Scientist: This site offers an exposed strand edge, where backbone groups need hydrogen-bond partners and greasy side chains lie among charged ones. How does a nanobody satisfy both? The target is a Gem-associated protein 6 Sm-like domain-containing protein from Aphididae.

Target sequence: MKGTCIVNSMNASSLMEFVDKTVLVRTKQQYESKGVVHTIDPVTKSVVLLNNGRFEIISGINIVSVHVEDS

Starting nanobody: QVQLVESGGGSVQAGGSLRLSCAASGNISSFLVMGWFRQGPGKEREGVASILIRFRLTYYTDSVKGRFTISQDNAKNTIYLQMNSLKPEDTAMYFCAGIQDLRVIVDDPRFYDYWGRGTQVTVSS

Folding the sequences together gives this model.
Amino acid sequence: MKGTCIVNSMNASSLMEFVDKTVLVRTKQQYESKGVVHTIDPVTKSVVLLNNGRFEIISGINIVSVHVEDS
Amino acid sequence: QVQLVESGGGSVQAGGSLRLSCAASGNISSFLVMGWFRQGPGKEREGVASILIRFRLTYYTDSVKGRFTISQDNAKNTIYLQMNSLKPEDTAMYFCAGIQDLRVIVDDPRFYDYWGRGTQVTVSS
């Protein structure tokens, strides 16, 4: 998966394509959070990121978009 | 609003076990994450274990992996910390914490809005 996606409209198999990808998550509060996707809850669409050994959780209702970075 | 009350602390010899409880005055399903922090003498408050309440995923600091287990009982609106194989370095005040907000770094106490008063755990050698 490359580019920007609207996570809320994706089914479970499509969401699994994000796992282990480095992403930039844009939130409704106009932040961006960067990290490697550890998992995504397919029901709530909440994203669990790992960045520098720390887990960050972003609730699915807060997510505007997810951008997969291609380095 | 929601109050968190810890219990189960005490004194135990090294190698012993304790089980901490944190009872919430409201529905724990309203939390994104709940967890346990601890603060030893002269040290900063550090994350111990956390659980994503709805997803039931758990996270532990490295020094407690394999010895401590966090769990939840939604019917009792309570989370637990089972502490086995206790060591003197586990001596600390243990705090229950929770966050209802939309984002958290799980081991960062600055993200948590709900805190208990703490329960002391003392492990003698």

Colleague: The nanobody's CDR3 loop pairs its backbone with target F55, I57 and S59, while CDR1 and CDR2 add hydrophobic contacts. Numbering runs sequentially along each chain, with no antibody scheme. All structures and outcomes here are computed predictions, with no laboratory measurement behind them.

Scientist: Is L52R, in CDR2, likely to gain or lose affinity?

Colleague: It is predicted to lose affinity. Like leucine, the arginine touches target I57, and it adds a hydrogen bond to target S46, but binder V104 loses its packing against I57. A charge probably sits poorly on this greasy patch.

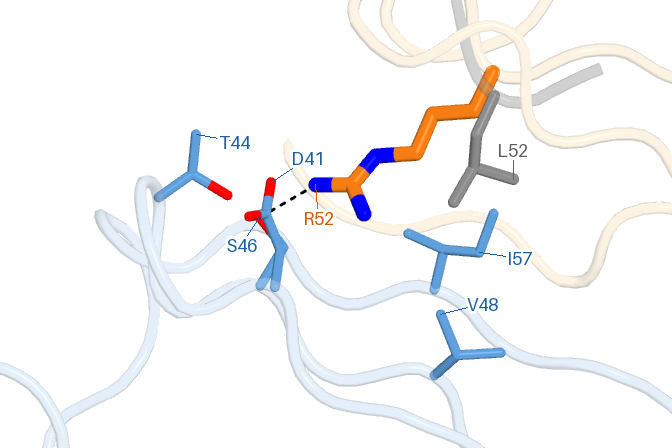
L52R is shown with the old side chain gray, the new one orange, and target residues including S46, V48 and I57 blue. These views use one predicted model apiece and draw its polar contacts as dashes; a bond that most other predictions lack is treated as absent in the text.

Scientist: Would R103F+V104A, in CDR3, bind more weakly or more strongly?

Colleague: Probably neither; the predictions are roughly equal. F103 rests against target E56 and I58, giving up arginine's salt bridge to E56, hydrogen bond to S33 and contact with Y31. A104 keeps only its backbone bond to target I57, while CDR2 gains contacts. These effects may cancel, and the starting sequence remains the working design.

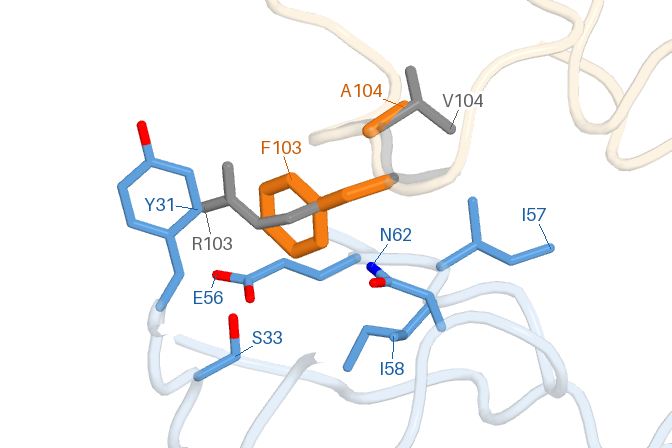
R103F+V104A is shown with target Y31, S33, E56, I57 and I58.

Scientist: Is the V104T mutant a weaker or stronger partner?

Colleague: Weaker, the prediction suggests. The backbone bond to target I57 survives, but binder positions 104 and 106 stop packing against that residue. The previous mutant loses those contacts too, so the cost may come from threonine's hydroxyl beside a hydrocarbon side chain.

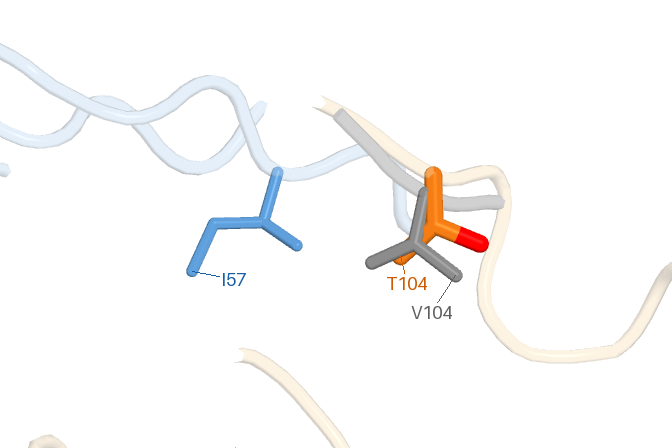
V104T is shown beside target I57.

Scientist: Does L32V+F55V retain, exceed or fall short of the working design's binding?

Colleague: Its predicted binding falls far short. Beforehand, L32 in CDR1 touches target I57, and F55 in CDR2 touches target T39 and D41. The mutant cannot be placed reliably, so its contacts are unknown and neither substitution takes the blame alone.

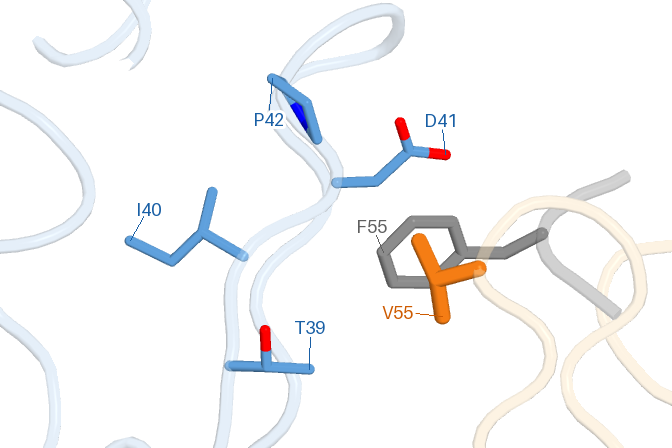
The F55V substitution is shown with target T39, I40, D41 and P42.

Scientist: Should Y59W, in CDR2, gain or lose affinity?

Colleague: Likely neither; computed affinity holds. Either ring lies against target F55. Binder L57 picks up contacts with target H38 and F55, to no evident benefit, so tyrosine stays.

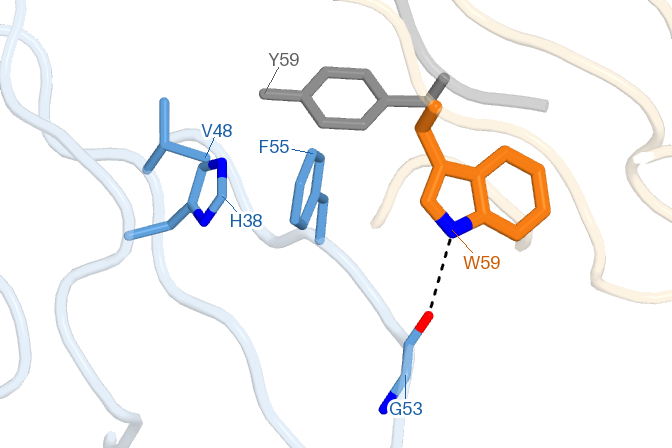
Y59W is shown with target H38, V48, G53 and F55.

Scientist: Would L102V, in CDR3, weaken or strengthen binding?

Colleague: Neither, by prediction. Valine preserves the backbone bond to target S59 and the contact with N62, and also meets target T27, Q29 and Y31. More contacts need not mean a better interface, and leucine stays.

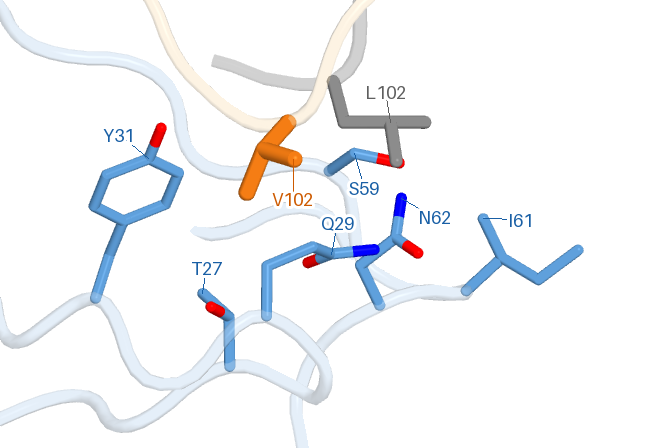
L102V is shown with target T27, Q29, Y31, S59 and N62.

Scientist: Does L32F+R103K make a weaker or stronger partner?

Colleague: A much weaker one, as modelled. No trustworthy arrangement of the complex emerges, so there is no telling what becomes of the original contacts with target I57, S33 and E56.

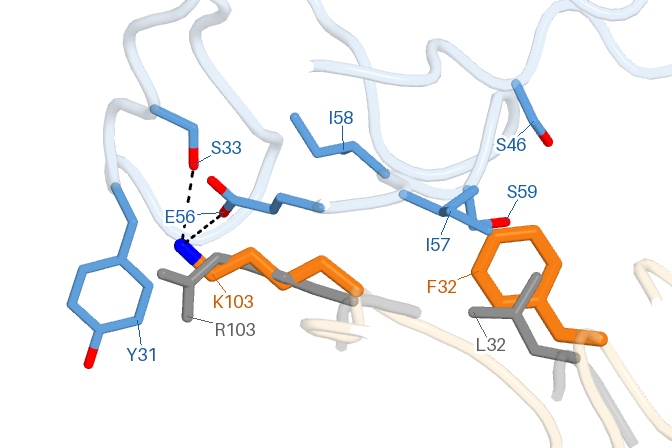
L32F+R103K is shown with target Y31, S33, E56, I57 and I58.

Scientist: Does R103K alone match the working design, exceed it or fall short?

Colleague: It is predicted to fall short. Lysine keeps the links to target S33, E56 and I58 but loses Y31, which may prefer arginine's longer reach and flat tip. The drop is smaller than the double mutant's, suggesting that L32F adds harm there.

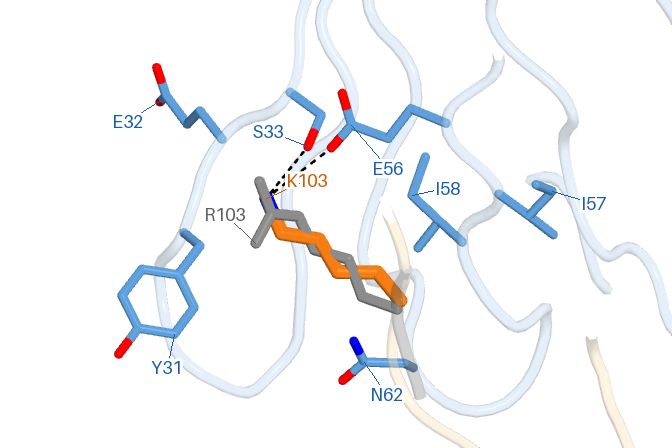
R103K is shown with target Y31, S33, E56 and I58.

Scientist: Is I99T, in CDR3, likely to gain or lose affinity?

Colleague: It is predicted to gain, and it becomes the working design. Neither residue makes lasting contact with the target, although binder R103 now also packs against target E56. An indirect effect on loop shape is plausible, but the contacts do not establish it.

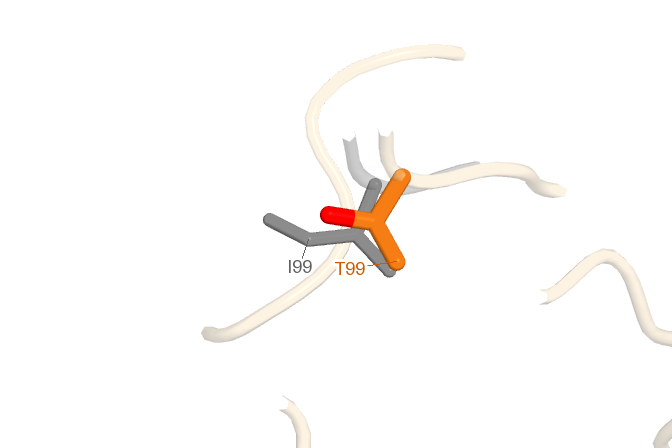
I99T is shown with no target residue near enough to draw.

Scientist: Would adding V106F, also in CDR3, make binding weaker or stronger?

Colleague: Far weaker, according to the prediction. Phenylalanine keeps valine's backbone bond and packing with target F55 but loses target I57. The large ring probably fits badly where the two backbones pair.

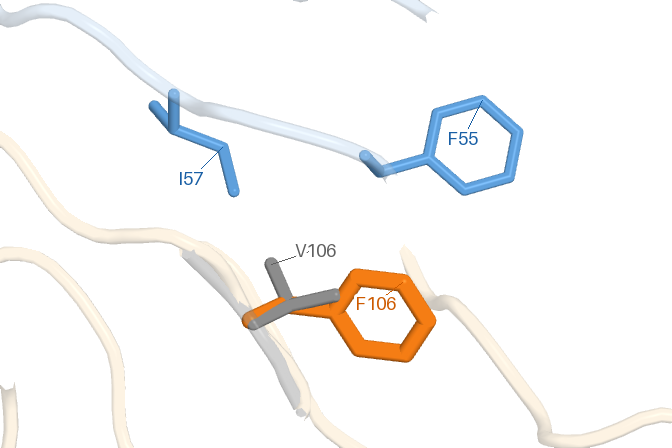
V106F is shown with target F55 and I57.

Scientist: Is the T58P mutant a weaker or stronger partner?

Colleague: Apparently neither, in the model. This CDR2 position has no persistent target contact with either residue. Proline's constraint on the backbone seems tolerated, but this mutant is not carried forward.

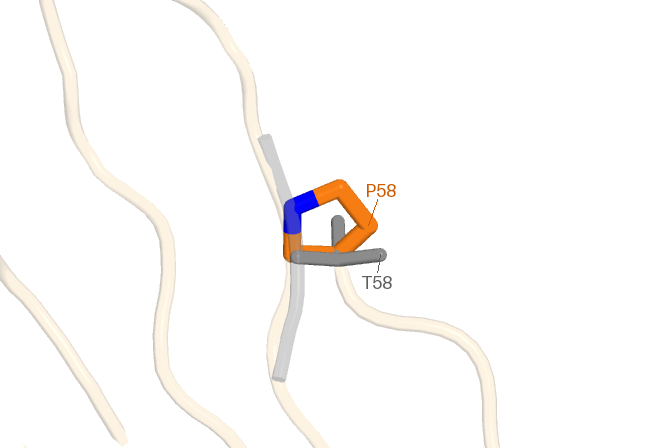
T58P is shown with no target residue close enough to include.

Scientist: Does V104A, without R103F, retain, exceed or fall short of the working design's binding?

Colleague: It exceeds it in the prediction, and joins I99T. Alanine gives up packing against target I57 but keeps the backbone bond. Binder R54 gains a salt bridge to target D41, and binder F55 reaches target S46 and V48, while binder L102 and R103 shed some packing. The smaller side chain may let CDR2 settle closer.

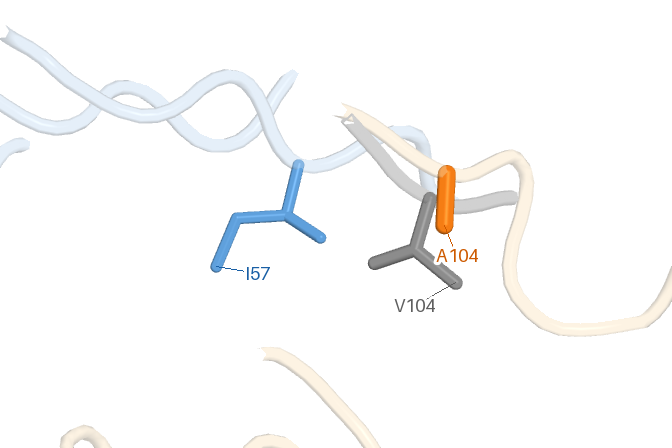
V104A is shown beside target I57.

Scientist: Should F55Y+R103N gain or lose affinity?

Colleague: A loss is expected. Binder F55 now spans target T39, I40, D41, S46, V48 and I57, whereas tyrosine only touches D41 and hydrogen-bonds to S46. N103 meets target Y31 and I58 but cannot form the salt bridge to E56. Either substitution could be responsible.

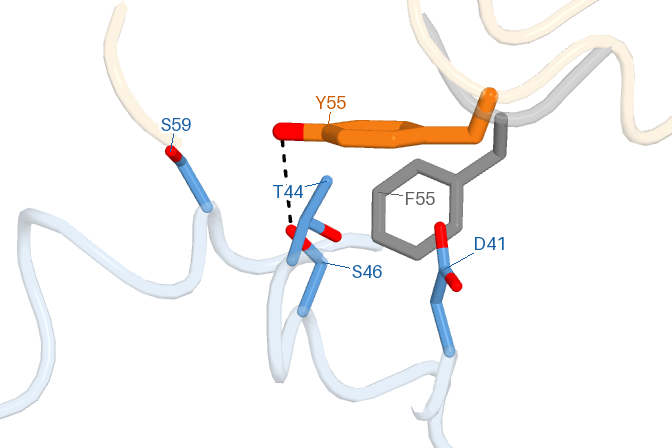
F55Y is shown with target D41, T44 and S46, the old binder overlaid on the new pose.

Scientist: Would R103V bind more weakly than the working design, or more strongly?

Colleague: More weakly, the model suggests. Valine keeps the contact with target I58 and lies against target Y31 and E56, but the salt bridge is gone. A short hydrocarbon seems a poor replacement for a positive charge beside that carboxylate.

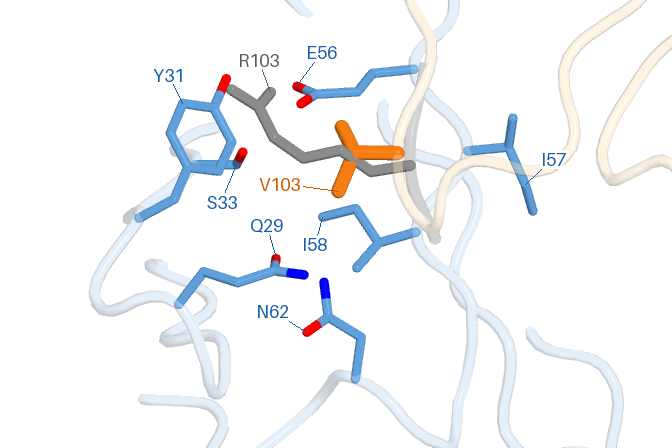
R103V is shown with target Y31, E56 and I58.

Scientist: Does L52N make a weaker or stronger partner?

Colleague: A far weaker one, as computed. Asparagine still touches target I57, but binder F55 no longer does, and binder L102 loses a backbone hydrogen bond to target N62. Taken with L52R, this suggests that the position needs a nonpolar side chain, since an amide sheds water at a cost that I57 cannot repay.

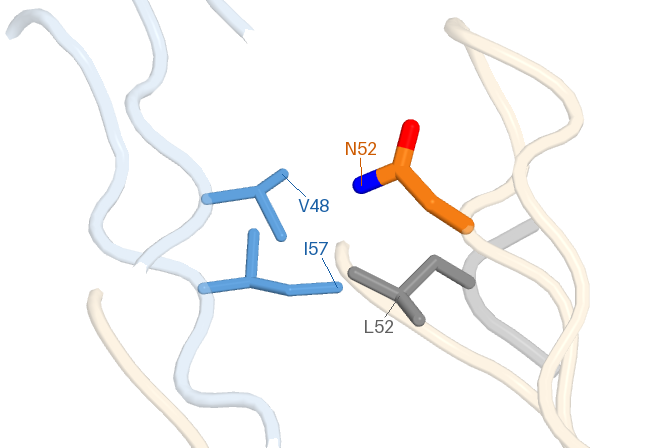
L52N is shown with target V48 and I57.

Scientist: Does V33A+T58P retain, exceed or fall short of the working design's binding?

Colleague: It is predicted to exceed it, and both substitutions are kept. Position 33 in CDR1 makes no stable target contact, and position 58 only grazes target F55, before and after. Binder Y59 gains contact with target R54, and binder R103 with target Y31, while binder D108 loses its salt bridge to target R54. The earlier neutral T58P result hints at V33A or the combination, but the background differs, and the effect looks indirect.

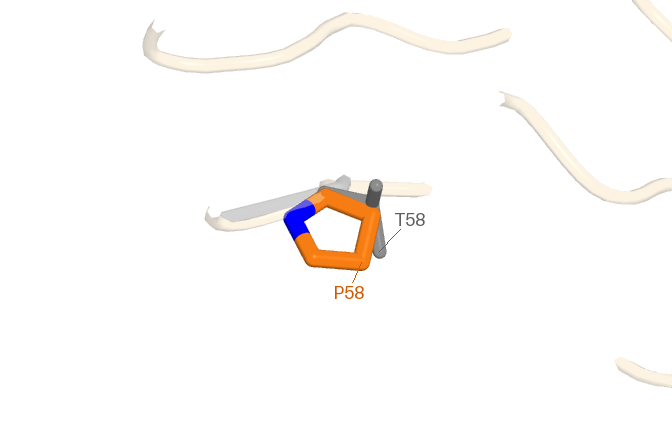
The T58P substitution is shown with no target residue within drawing distance.

Scientist: Is L32D likely to gain or lose affinity?

Colleague: It is expected to lose affinity. Aspartate still meets target I57, and binder R103 trades target I58 for more contact with S33 and E56. The likely cost is a carboxylate pressed against a hydrophobic side chain.

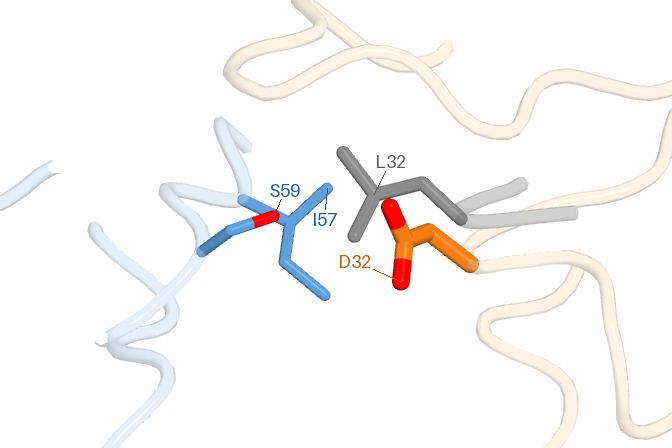
L32D is shown with target I57 and S59.

Scientist: Would F55I in the binder weaken or strengthen binding?

Colleague: Probably neither; predicted binding is about equal. Of the ring's broad footprint, isoleucine keeps only target D41, so the contacts do not explain the tolerance. Phenylalanine stays.

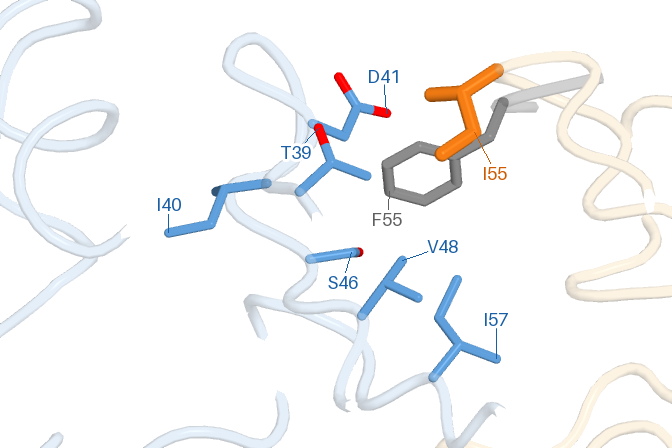
F55I is shown with target T39, I40, D41, S46, V48 and I57.

Scientist: Is F55W+D107E a weaker or stronger partner?

Colleague: Much weaker, it appears from the prediction. Tryptophan covers the same target residues as phenylalanine, and E107 in CDR3 keeps the salt bridge to target R54 while adding packing there. However, binder Y59 loses its hydrogen bond to the target G53 backbone and its contact with target R54. The larger side chains may shift their neighbours, though their effects cannot be separated.

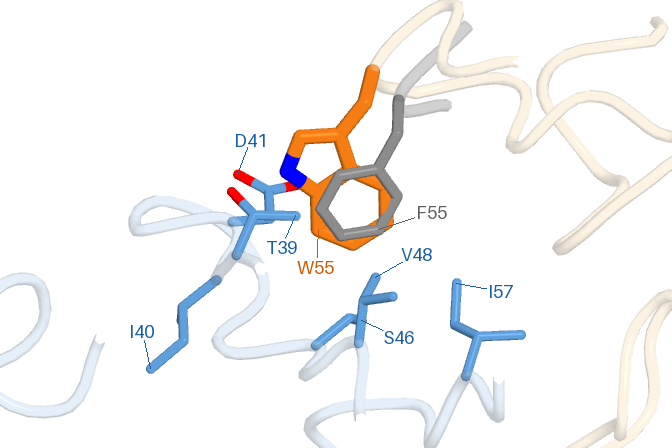
F55W is shown with target T39, I40, D41, S46, V48 and I57.

Scientist: Which design comes out best overall?

Colleague: The one carrying V33A+T58P+I99T+V104A. It is predicted to bind far better than the starting nanobody, and its interface is modelled with confidence.

Final sequence: QVQLVESGGGSVQAGGSLRLSCAASGNISSFLAMGWFRQGPGKEREGVASILIRFRLPYYTDSVKGRFTISQDNAKNTIYLQMNSLKPEDTAMYFCAGTQDLRAIVDDPRFYDYWGRGTQVTVSS

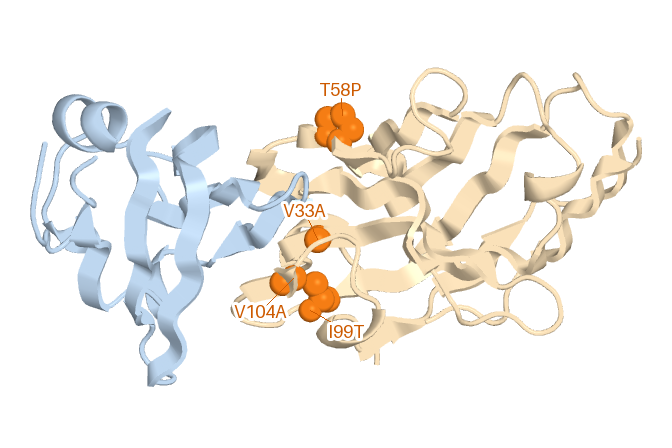
The whole final complex is shown with the target pale blue, the binder pale orange and the side chains that differ from the start as orange spheres.

Scientist: What does this target want from a binder, then?

Colleague: The predictions favor a CDR3 whose positions 102, 104 and 106 pair backbone to backbone with target S59, I57 and F55. Leucine or valine serves at 102, alanine does best of those tried at 104, and compact valine suits 106. Binder L32 and L52 supply nonpolar cover for target I57.

Around that core, the favored design pairs binder R103 with target E56, binder D107 with target R54, and binder R54 with target D41. Binder position 55 accepts phenylalanine or isoleucine, and 59 tyrosine or tryptophan. Residues with little or no target contact matter too, as T99 and the A33 and P58 pair show.

The predictions argue against charged or polar residues beside target I57, a bulky ring at binder 106, lysine or valine at 103, and enlarging 55 and 107 together. Every predicted gain includes a smaller side chain, so they favor trimming around the paired backbones over adding bulk.